Client: Which surface of the target does this binder cover?

Consultant: A mostly helical face of an extracellular globin from Ridgeia piscesae, where a nonpolar patch is bordered by charged side chains. The binder is an 88-residue minibinder. All structures and outcomes here are model predictions, and none is an experimental measurement.

Client: Here is the target sequence: MQLFITVLACVLAAANAESSVCCSYGDSRVVMAQWDAVFTASNGGKVTTGYALFSRLFELAPGAKDLFSRVNVGDMRSPQFSAQMVRVMTGLDLALNALADQPLLESLTGHMAAQHAARPGVTVDGFRMMEQSIMEIMPQLIDNFNPDAWSNCLHGVIDGISNGLS

And the starting binder: MKKYKFDSFEEILAELDSFDNIDDLLDFLDFILFEDEDNFPIDEERLEEVLERAAKIIKRFPEYYKYFNNPTPLSHLLRLVLTKLRRR

A model of the two together, with the target as the first chain:
Amino acid sequence: MQLFITVLACVLAAANAESSVCCSYGDSRVVMAQWDAVFTASNGGKVTTGYALFSRLFELAPGAKDLFSRVNVGDMRSPQFSAQMVRVMTGLDLALNALADQPLLESLTGHMAAQHAARPGVTVDGFRMMEQSIMEIMPQLIDNFNPDAWSNCLHGVIDGISNGLS
Amino acid sequence: MKKYKFDSFEEILAELDSFDNIDDLLDFLDFILFEDEDNFPIDEERLEEVLERAAKIIKRFPEYYKYFNNPTPLSHLLRLVLTKLRRR
């Protein structure tokens, strides 16, 4: 009992930065498994899922389209835009597969944050809209979706990737 | 950050085969996977081929095992590459 109380307090202390929610090991494993089913789906899981996420993102934040002009967002069926869906889904896969390894997740999301900081117009609000898109789309794609596990784990990933943006 | 210009997938594969060390190979993969908007588009099928070939090339370098000792973006990218072969 005392060991569990001590461990819980340490987890809460680690989560005291800016409304962070604790991602337990159990929650991380649920998210990783549910994500893997979507990411590896045989019917173009990366491109199909990417389309759904970005279609919703552009409804939530229409101005975000301007960030994707170089990948031909005006024709979302184009090879250039489909390749961008692959890139984003691969980046998300990399981050979510690090959920159970906190030092690795921090190092990886820091690297990804530096990559995004080099891009003009990428903002914290844009990433918050993407987080909302993920939370709305994943339940449509995942049998027996676990909203608590995804809520607990996704925010820290998005916060880490968007750290240092305006 | 190195910038590359490719007009075909065959050029991407040729560049992939050209590296003589893992650090440069992993930096190239980071570019091609995440920052290559202006080049030849890599769809899902091409991504799987890039990862499969990269895994074979990486295994030819005796030092690749050292990347599993420390959590870094490069070690995670290496893990993704090797894991993709297992997930097939």
């Amino acid at each position: 009992m005392q060991l569990f109380i001590t461990v819980l307090a340490c987890v809460l202390a680690a989560a005291n930065a800016e409304s962070s929610v604790c991602c337990s090991y159990g929650d991380s494993r649920v998210v990783m498994a549910q994500w893997d089913a979507v990411f590896t789906a045989s019917n173009g899981g990366k491109v199909t899922t990417g389309y759904a996420l970005f279609s919703r993102l552009f409804e939530l934040a229409p101005g975000a389209k301007d960030l994707f002009s170089r990948v031909n967002v005006g024709d979302m069926r184009s090879p250039q835009f489909s390749a961008q869906m692959v890139r984003v889904m691969t980046g998300l896969d990399l981050a979510l597969n690090a959920l159970a390894d906190q030092p690795l997740l921090e190092s990886l999301t820091g690297h990804m944050a530096a990559q995004h900081a080099a891009r003009p117009g990428v903002t914290v609000d844009g990433f918050r809209m993407m987080e909302q898109s993920i939370m709305e789309i994943m339940p449509q794609l995942i049998d027996n979706f676990n909203p608590d596990a995804w809520s607990n784990c996704l925010h820290g990933v998005i916060d880490g990737i968007s750290n240092g943006l305006s | 950050m190195k910038k590359y210009k490719f007009d075909s997938f065959e050029e991407i594969l040729a560049e992939l085969d050209s590296f003589d060390n893992i650090d440069d190979l992993l930096d190239f993969l980071d570019f091609i996977l995440f920052e290559d908007e202006d080049n030849f588009p890599i769809d899902e099928e091409r991504l799987e081929e890039v990862l499969e070939r990269a895994a074979k090339i990486i295994k030819r370098f005796p030092e690749y095992y050292k990347y599993f000792n420390n959590p870094t973006p490069l070690s995670h990218l290496l893990r993704l590459v090797l894991t993709k072969l297992r997930r097939r």

How do they meet?

Consultant: Binder F34, H76 and L80 gather around target L94, while acidic binder residues reach target K46, R70 and R119. Each step makes substitutions in the template, meaning the best binder so far, and is judged against it.

Client: What does D30T/D38L do?

Consultant: The modelled interface deteriorates sharply. In the template, D30 in helix 2 hydrogen-bonds to target H111 and Q115, and loop residue D38 pairs with target R70. The variant cannot be placed reliably. Losing these acids may be responsible, but their effects can't be separated.

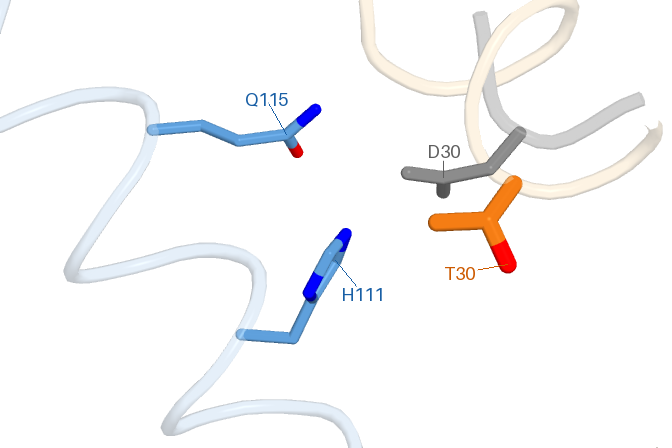
D30T beside target H111 and Q115, with the old side chain gray, the new one orange and target residues blue. The close-ups each come from a single predicted structure, whose polar contacts are dashed; some don't hold up in repeat predictions, and the text doesn't count them.

Client: And R87K, near the binder's C-terminus?

Consultant: It is predicted to be harmless. Lysine keeps the positive charge and the salt bridge to target D36, although binder K84 loses touch with target F39. With no clear gain, the template stays.

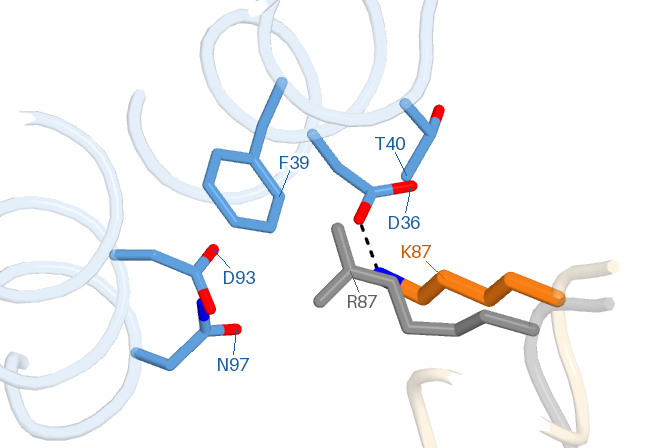
Binder R87K with target D36, F39 and D93.

Client: What about F34V in helix 2?

Consultant: Predicted affinity is essentially unchanged. Phenylalanine lies against target G91 and L94, whereas the smaller valine meets target Q115. The ring seems dispensable here, though the template keeps it.

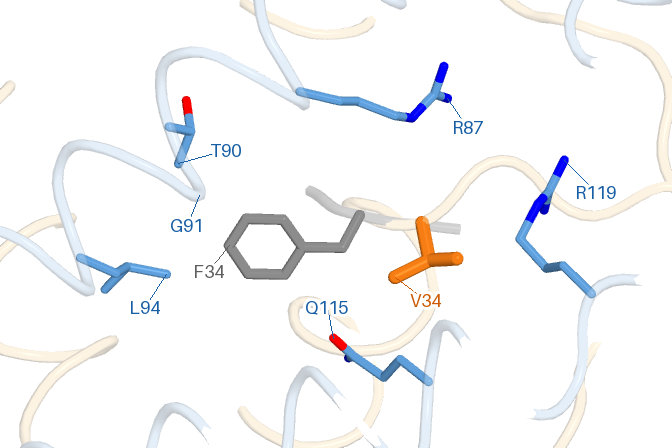
F34V among target G91, L94 and Q115.

Client: How does E44S/R87I fare?

Consultant: The predicted effect is neutral, so neither is adopted. In helix 3, serine trades glutamate's contacts with target K46 and V47 for S82, A83 and a backbone hydrogen bond to P79. Isoleucine gives up the bridge to target D36, but binder K84 picks it up, which may compensate.

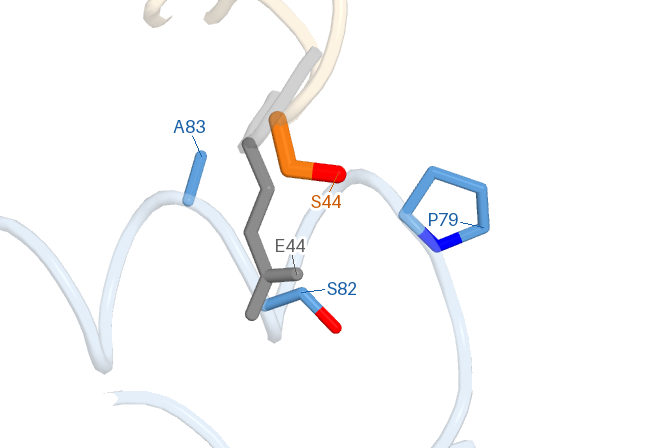
E44S near target P79, S82 and A83, with the old binder overlaid on the new pose.

Client: What happens with L33Q/S75E?

Consultant: Predicted affinity decreases steeply, and no dependable binding arrangement emerges. Binder L33 only grazes target R87, and S75 in helix 5 has no stable partner, so their contacts explain little. Polar glutamine might disturb packing around helix 2, or the added charge might be unwelcome.

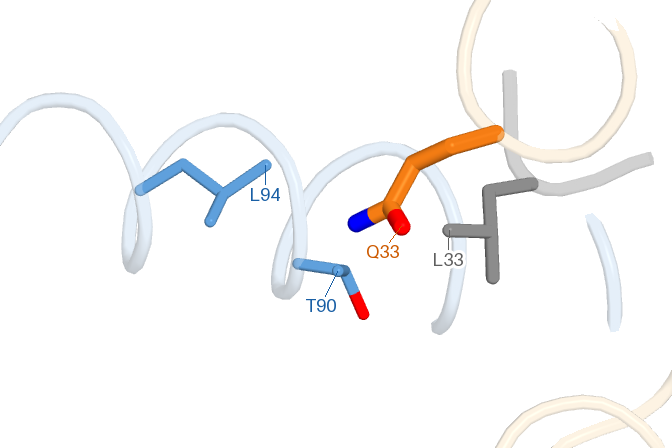
L33Q with target T90 and L94.

Client: And the step with D30Y/I42L?

Consultant: It is predicted to be harmful. Tyrosine retains the hydrogen bond to target H111 but loses Q115, and binder P73 comes away from target S107 and H111. Loop position 42 skims target A83 either way. The bulky ring plausibly fits less well than aspartate, though it isn't tested alone.

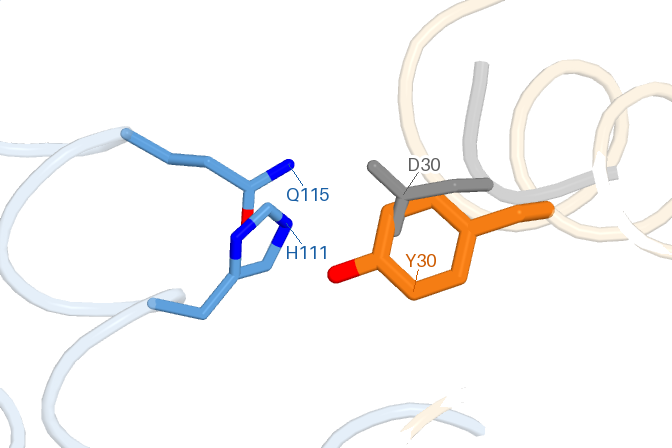
D30Y beside target H111 and Q115.

Client: What does L77T do in helix 5?

Consultant: It is expected to reduce affinity. Both side chains only brush target L94, but binder K84 loses target F39 and D93, and binder E37 loses target V71. Threonine is smaller, more polar and less suited to helices, so leucine may help position its neighbours.

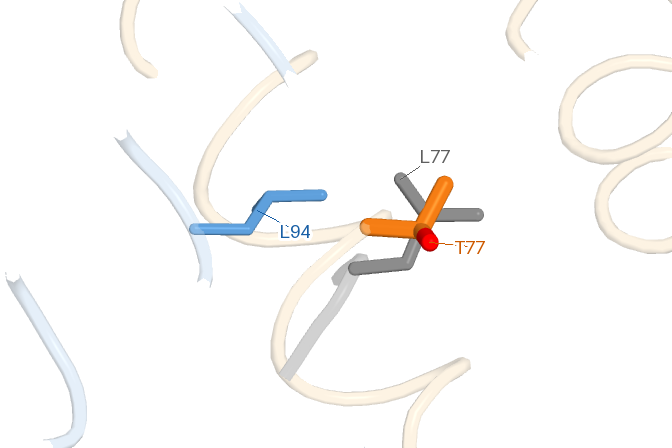
L77T next to target L94.

Client: And P73Y/L77T?

Consultant: The predicted effect is strongly negative. Proline nestles against target S107, L108 and H111, while tyrosine finds no lasting partner. The binder shifts, and its H76 loses target L94 and N97. This fares worse than L77T alone, suggesting that a large ring fits poorly at position 73.

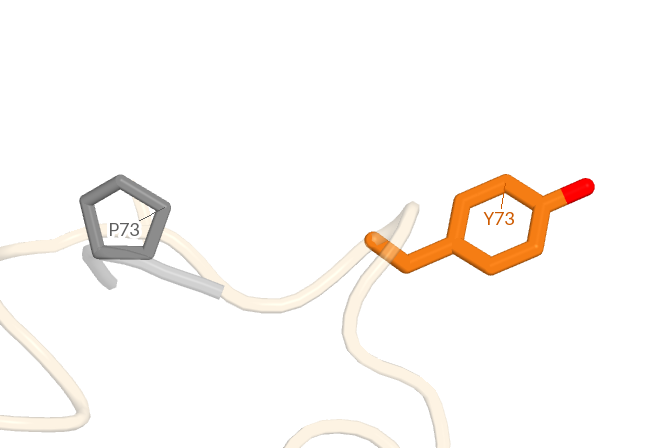
P73Y, with the old binder overlaid on the new pose.

Client: What about R46E in helix 3?

Consultant: The modelled interface improves, and this becomes the template. Neither side chain contacts the target consistently, so the effect appears indirect, perhaps electrostatic. The binder repositions, and the backbone at its I32 and L33 now hydrogen-bonds to target R87. Binder D38 exchanges target R70 for R119.

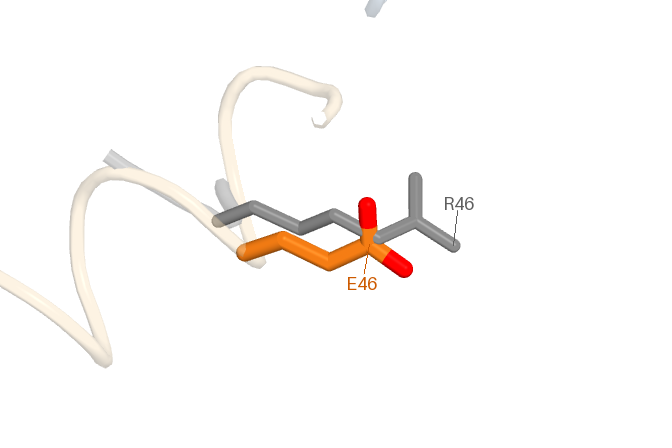
R46E, with the earlier binder superimposed on the new pose.

Client: How does L33V/E37R compare with that template?

Consultant: It is predicted to be very harmful. Binder E37, in a loop, forms a salt bridge with target R119, and arginine puts a positive charge beside it instead. Repulsion is a likely cause, although valine also swaps the backbone bond to target R87 for contact with T90.

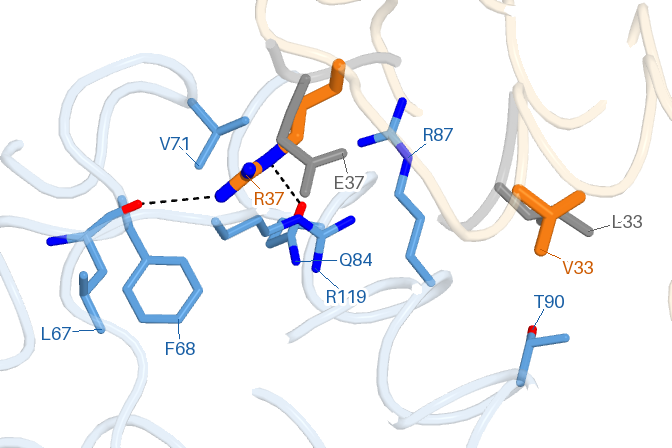
L33V/E37R with target V71, R87, T90 and R119.

Client: And D38E/P73A?

Consultant: Predicted affinity decreases. The longer acid pairs with target R70 instead of R119 as the binder shifts. Alanine only grazes target S107, where proline rests against L104, S107 and L108. That lost packing may outweigh new salt bridges elsewhere, but either substitution could be responsible.

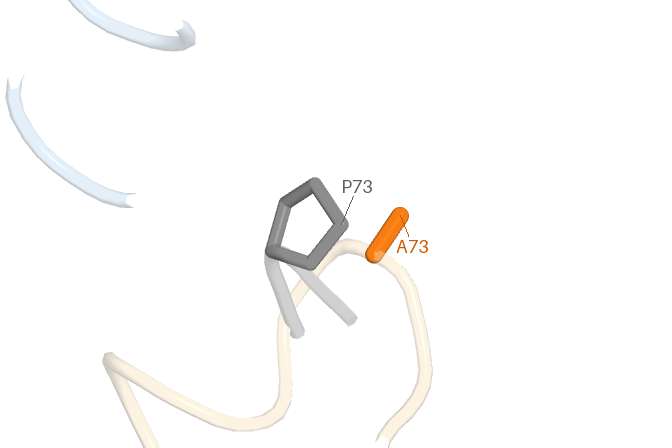
P73A, with the old binder laid over the new pose.

Client: What comes of F34H/P71A?

Consultant: The modelled interface deteriorates greatly. Histidine leaves target T90, G91 and L94 for Q115, and binder E37 and D38 lose their bridges to target R119. Loop position 71 stays marginal, near target D101 and L104. Valine makes a similar move harmlessly in the earlier template, so histidine's polarity or the loss of proline's rigidity may matter more than the vacated patch.

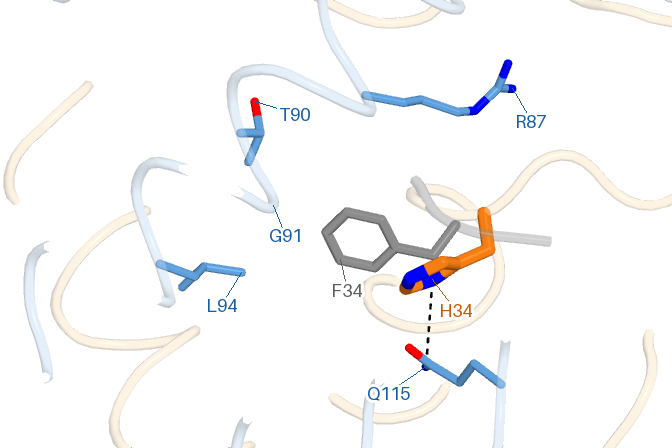
F34H among target T90, G91, L94 and Q115.

Client: What about I32V/E35Y, both in helix 2?

Consultant: The predicted effect is negative. Valine preserves the backbone bond to target R87, and tyrosine, like glutamate, hardly reaches target Q115 and R119. The cost may be indirect, since binder L33 loses its bond to target R87 and binder E44 its packing against target P79.

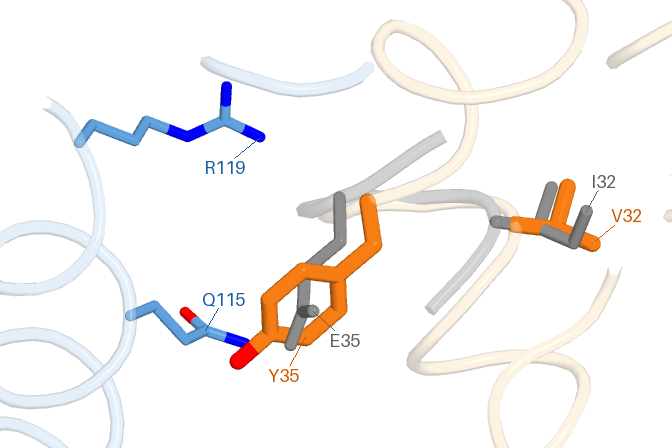
I32V/E35Y with target Q115 and R119.

Client: And E35D/K84R?

Consultant: This step is expected to enhance affinity, and both substitutions enter the template. Arginine in helix 5 keeps the bridges to target D36 and D93 and the contact with F39, and now also presses against D93. Its broad charged group may suit these neighbouring acids. Position 35 remains peripheral, but binder H76 regains its bond to the target L94 backbone, and neither substitution can take sole credit.

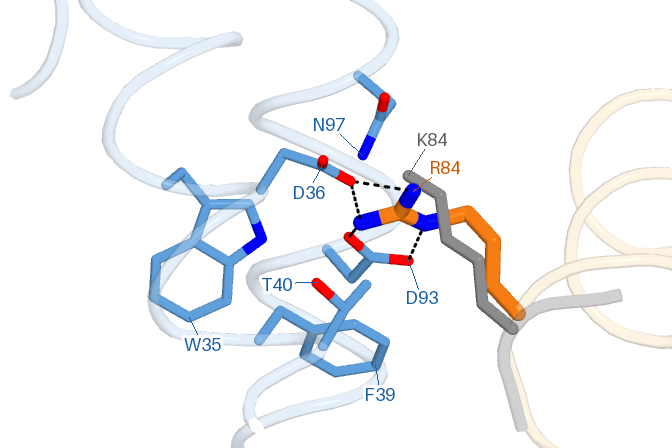
K84R with target D36, F39 and D93.

Client: How about D43T/L85Y, both in loops?

Consultant: Predicted affinity increases, and the pair is carried forward. Threonine touches target P79 as aspartate does. Tyrosine exchanges leucine's contacts with target F39 and T90 for a hydrogen bond to K46. That bond may contribute, as may the restored contacts of binder E44 with target V47 and binder P73 with target H111.

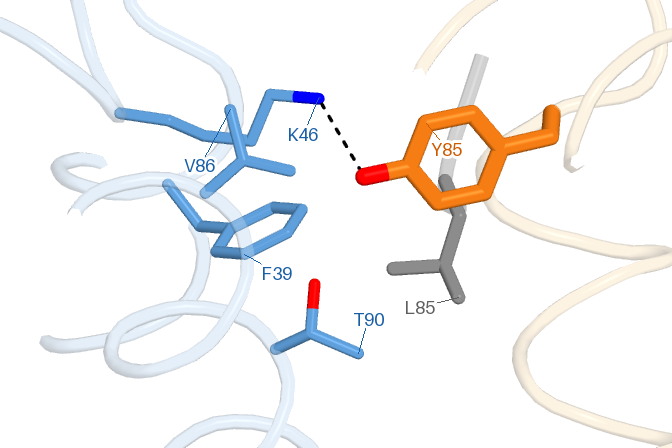
L85Y among target F39, K46 and T90.

Client: What does E44V/Y65K do?

Consultant: The modelled interface holds about level, and the template stays. Valine keeps the backbone bond to target P79 and lies against P79, S82 and A83, so the acid seems unnecessary. Position 65, in helix 4, makes no persistent contact either way.

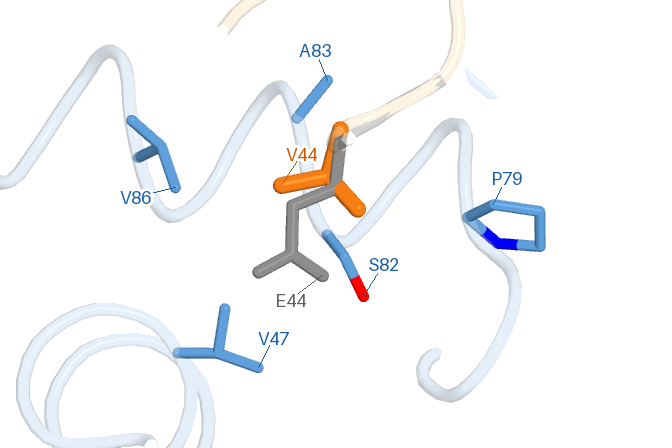
E44V near target V47, P79, S82 and A83.

Client: Which design comes out best overall?

Consultant: The one carrying E35D/D43T/R46E/K84R/L85Y, whose modelled interface is confidently placed and much improved over the start. Its sequence is: MKKYKFDSFEEILAELDSFDNIDDLLDFLDFILFDDEDNFPITEEELEEVLERAAKIIKRFPEYYKYFNNPTPLSHLLRLVLTRYRRR

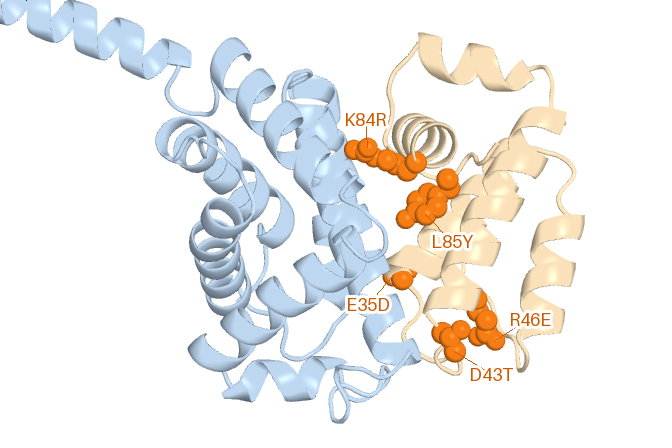
The final complex, with the target pale blue, the binder pale orange and the side chains that differ from the start as orange spheres.

Client: So what does this target want from a binder?

Consultant: The predictions favor nonpolar side chains at binder positions 34, 77 and 80 around target L94, with binder H76 bonding to its backbone and a compact proline at 73 against target S107, L108 and H111. They favor aspartate at 30 for target H111 and Q115, glutamate at 37 for target R119, and a backbone at 32 and 33 that reaches target R87. At the rim, the preferred design offers arginine at 84 to target D36 and D93, and tyrosine at 85 to target K46, though each arrives with a second substitution. Glutamate at binder 46 seems to help indirectly.

Binder positions 44, 65 and 87 tolerate the changes tried. The predictions argue against threonine at 77 and, less certainly because these come paired, against positive charge at 37, polar residues at 33 or 34, and replacing binder D30 or P73.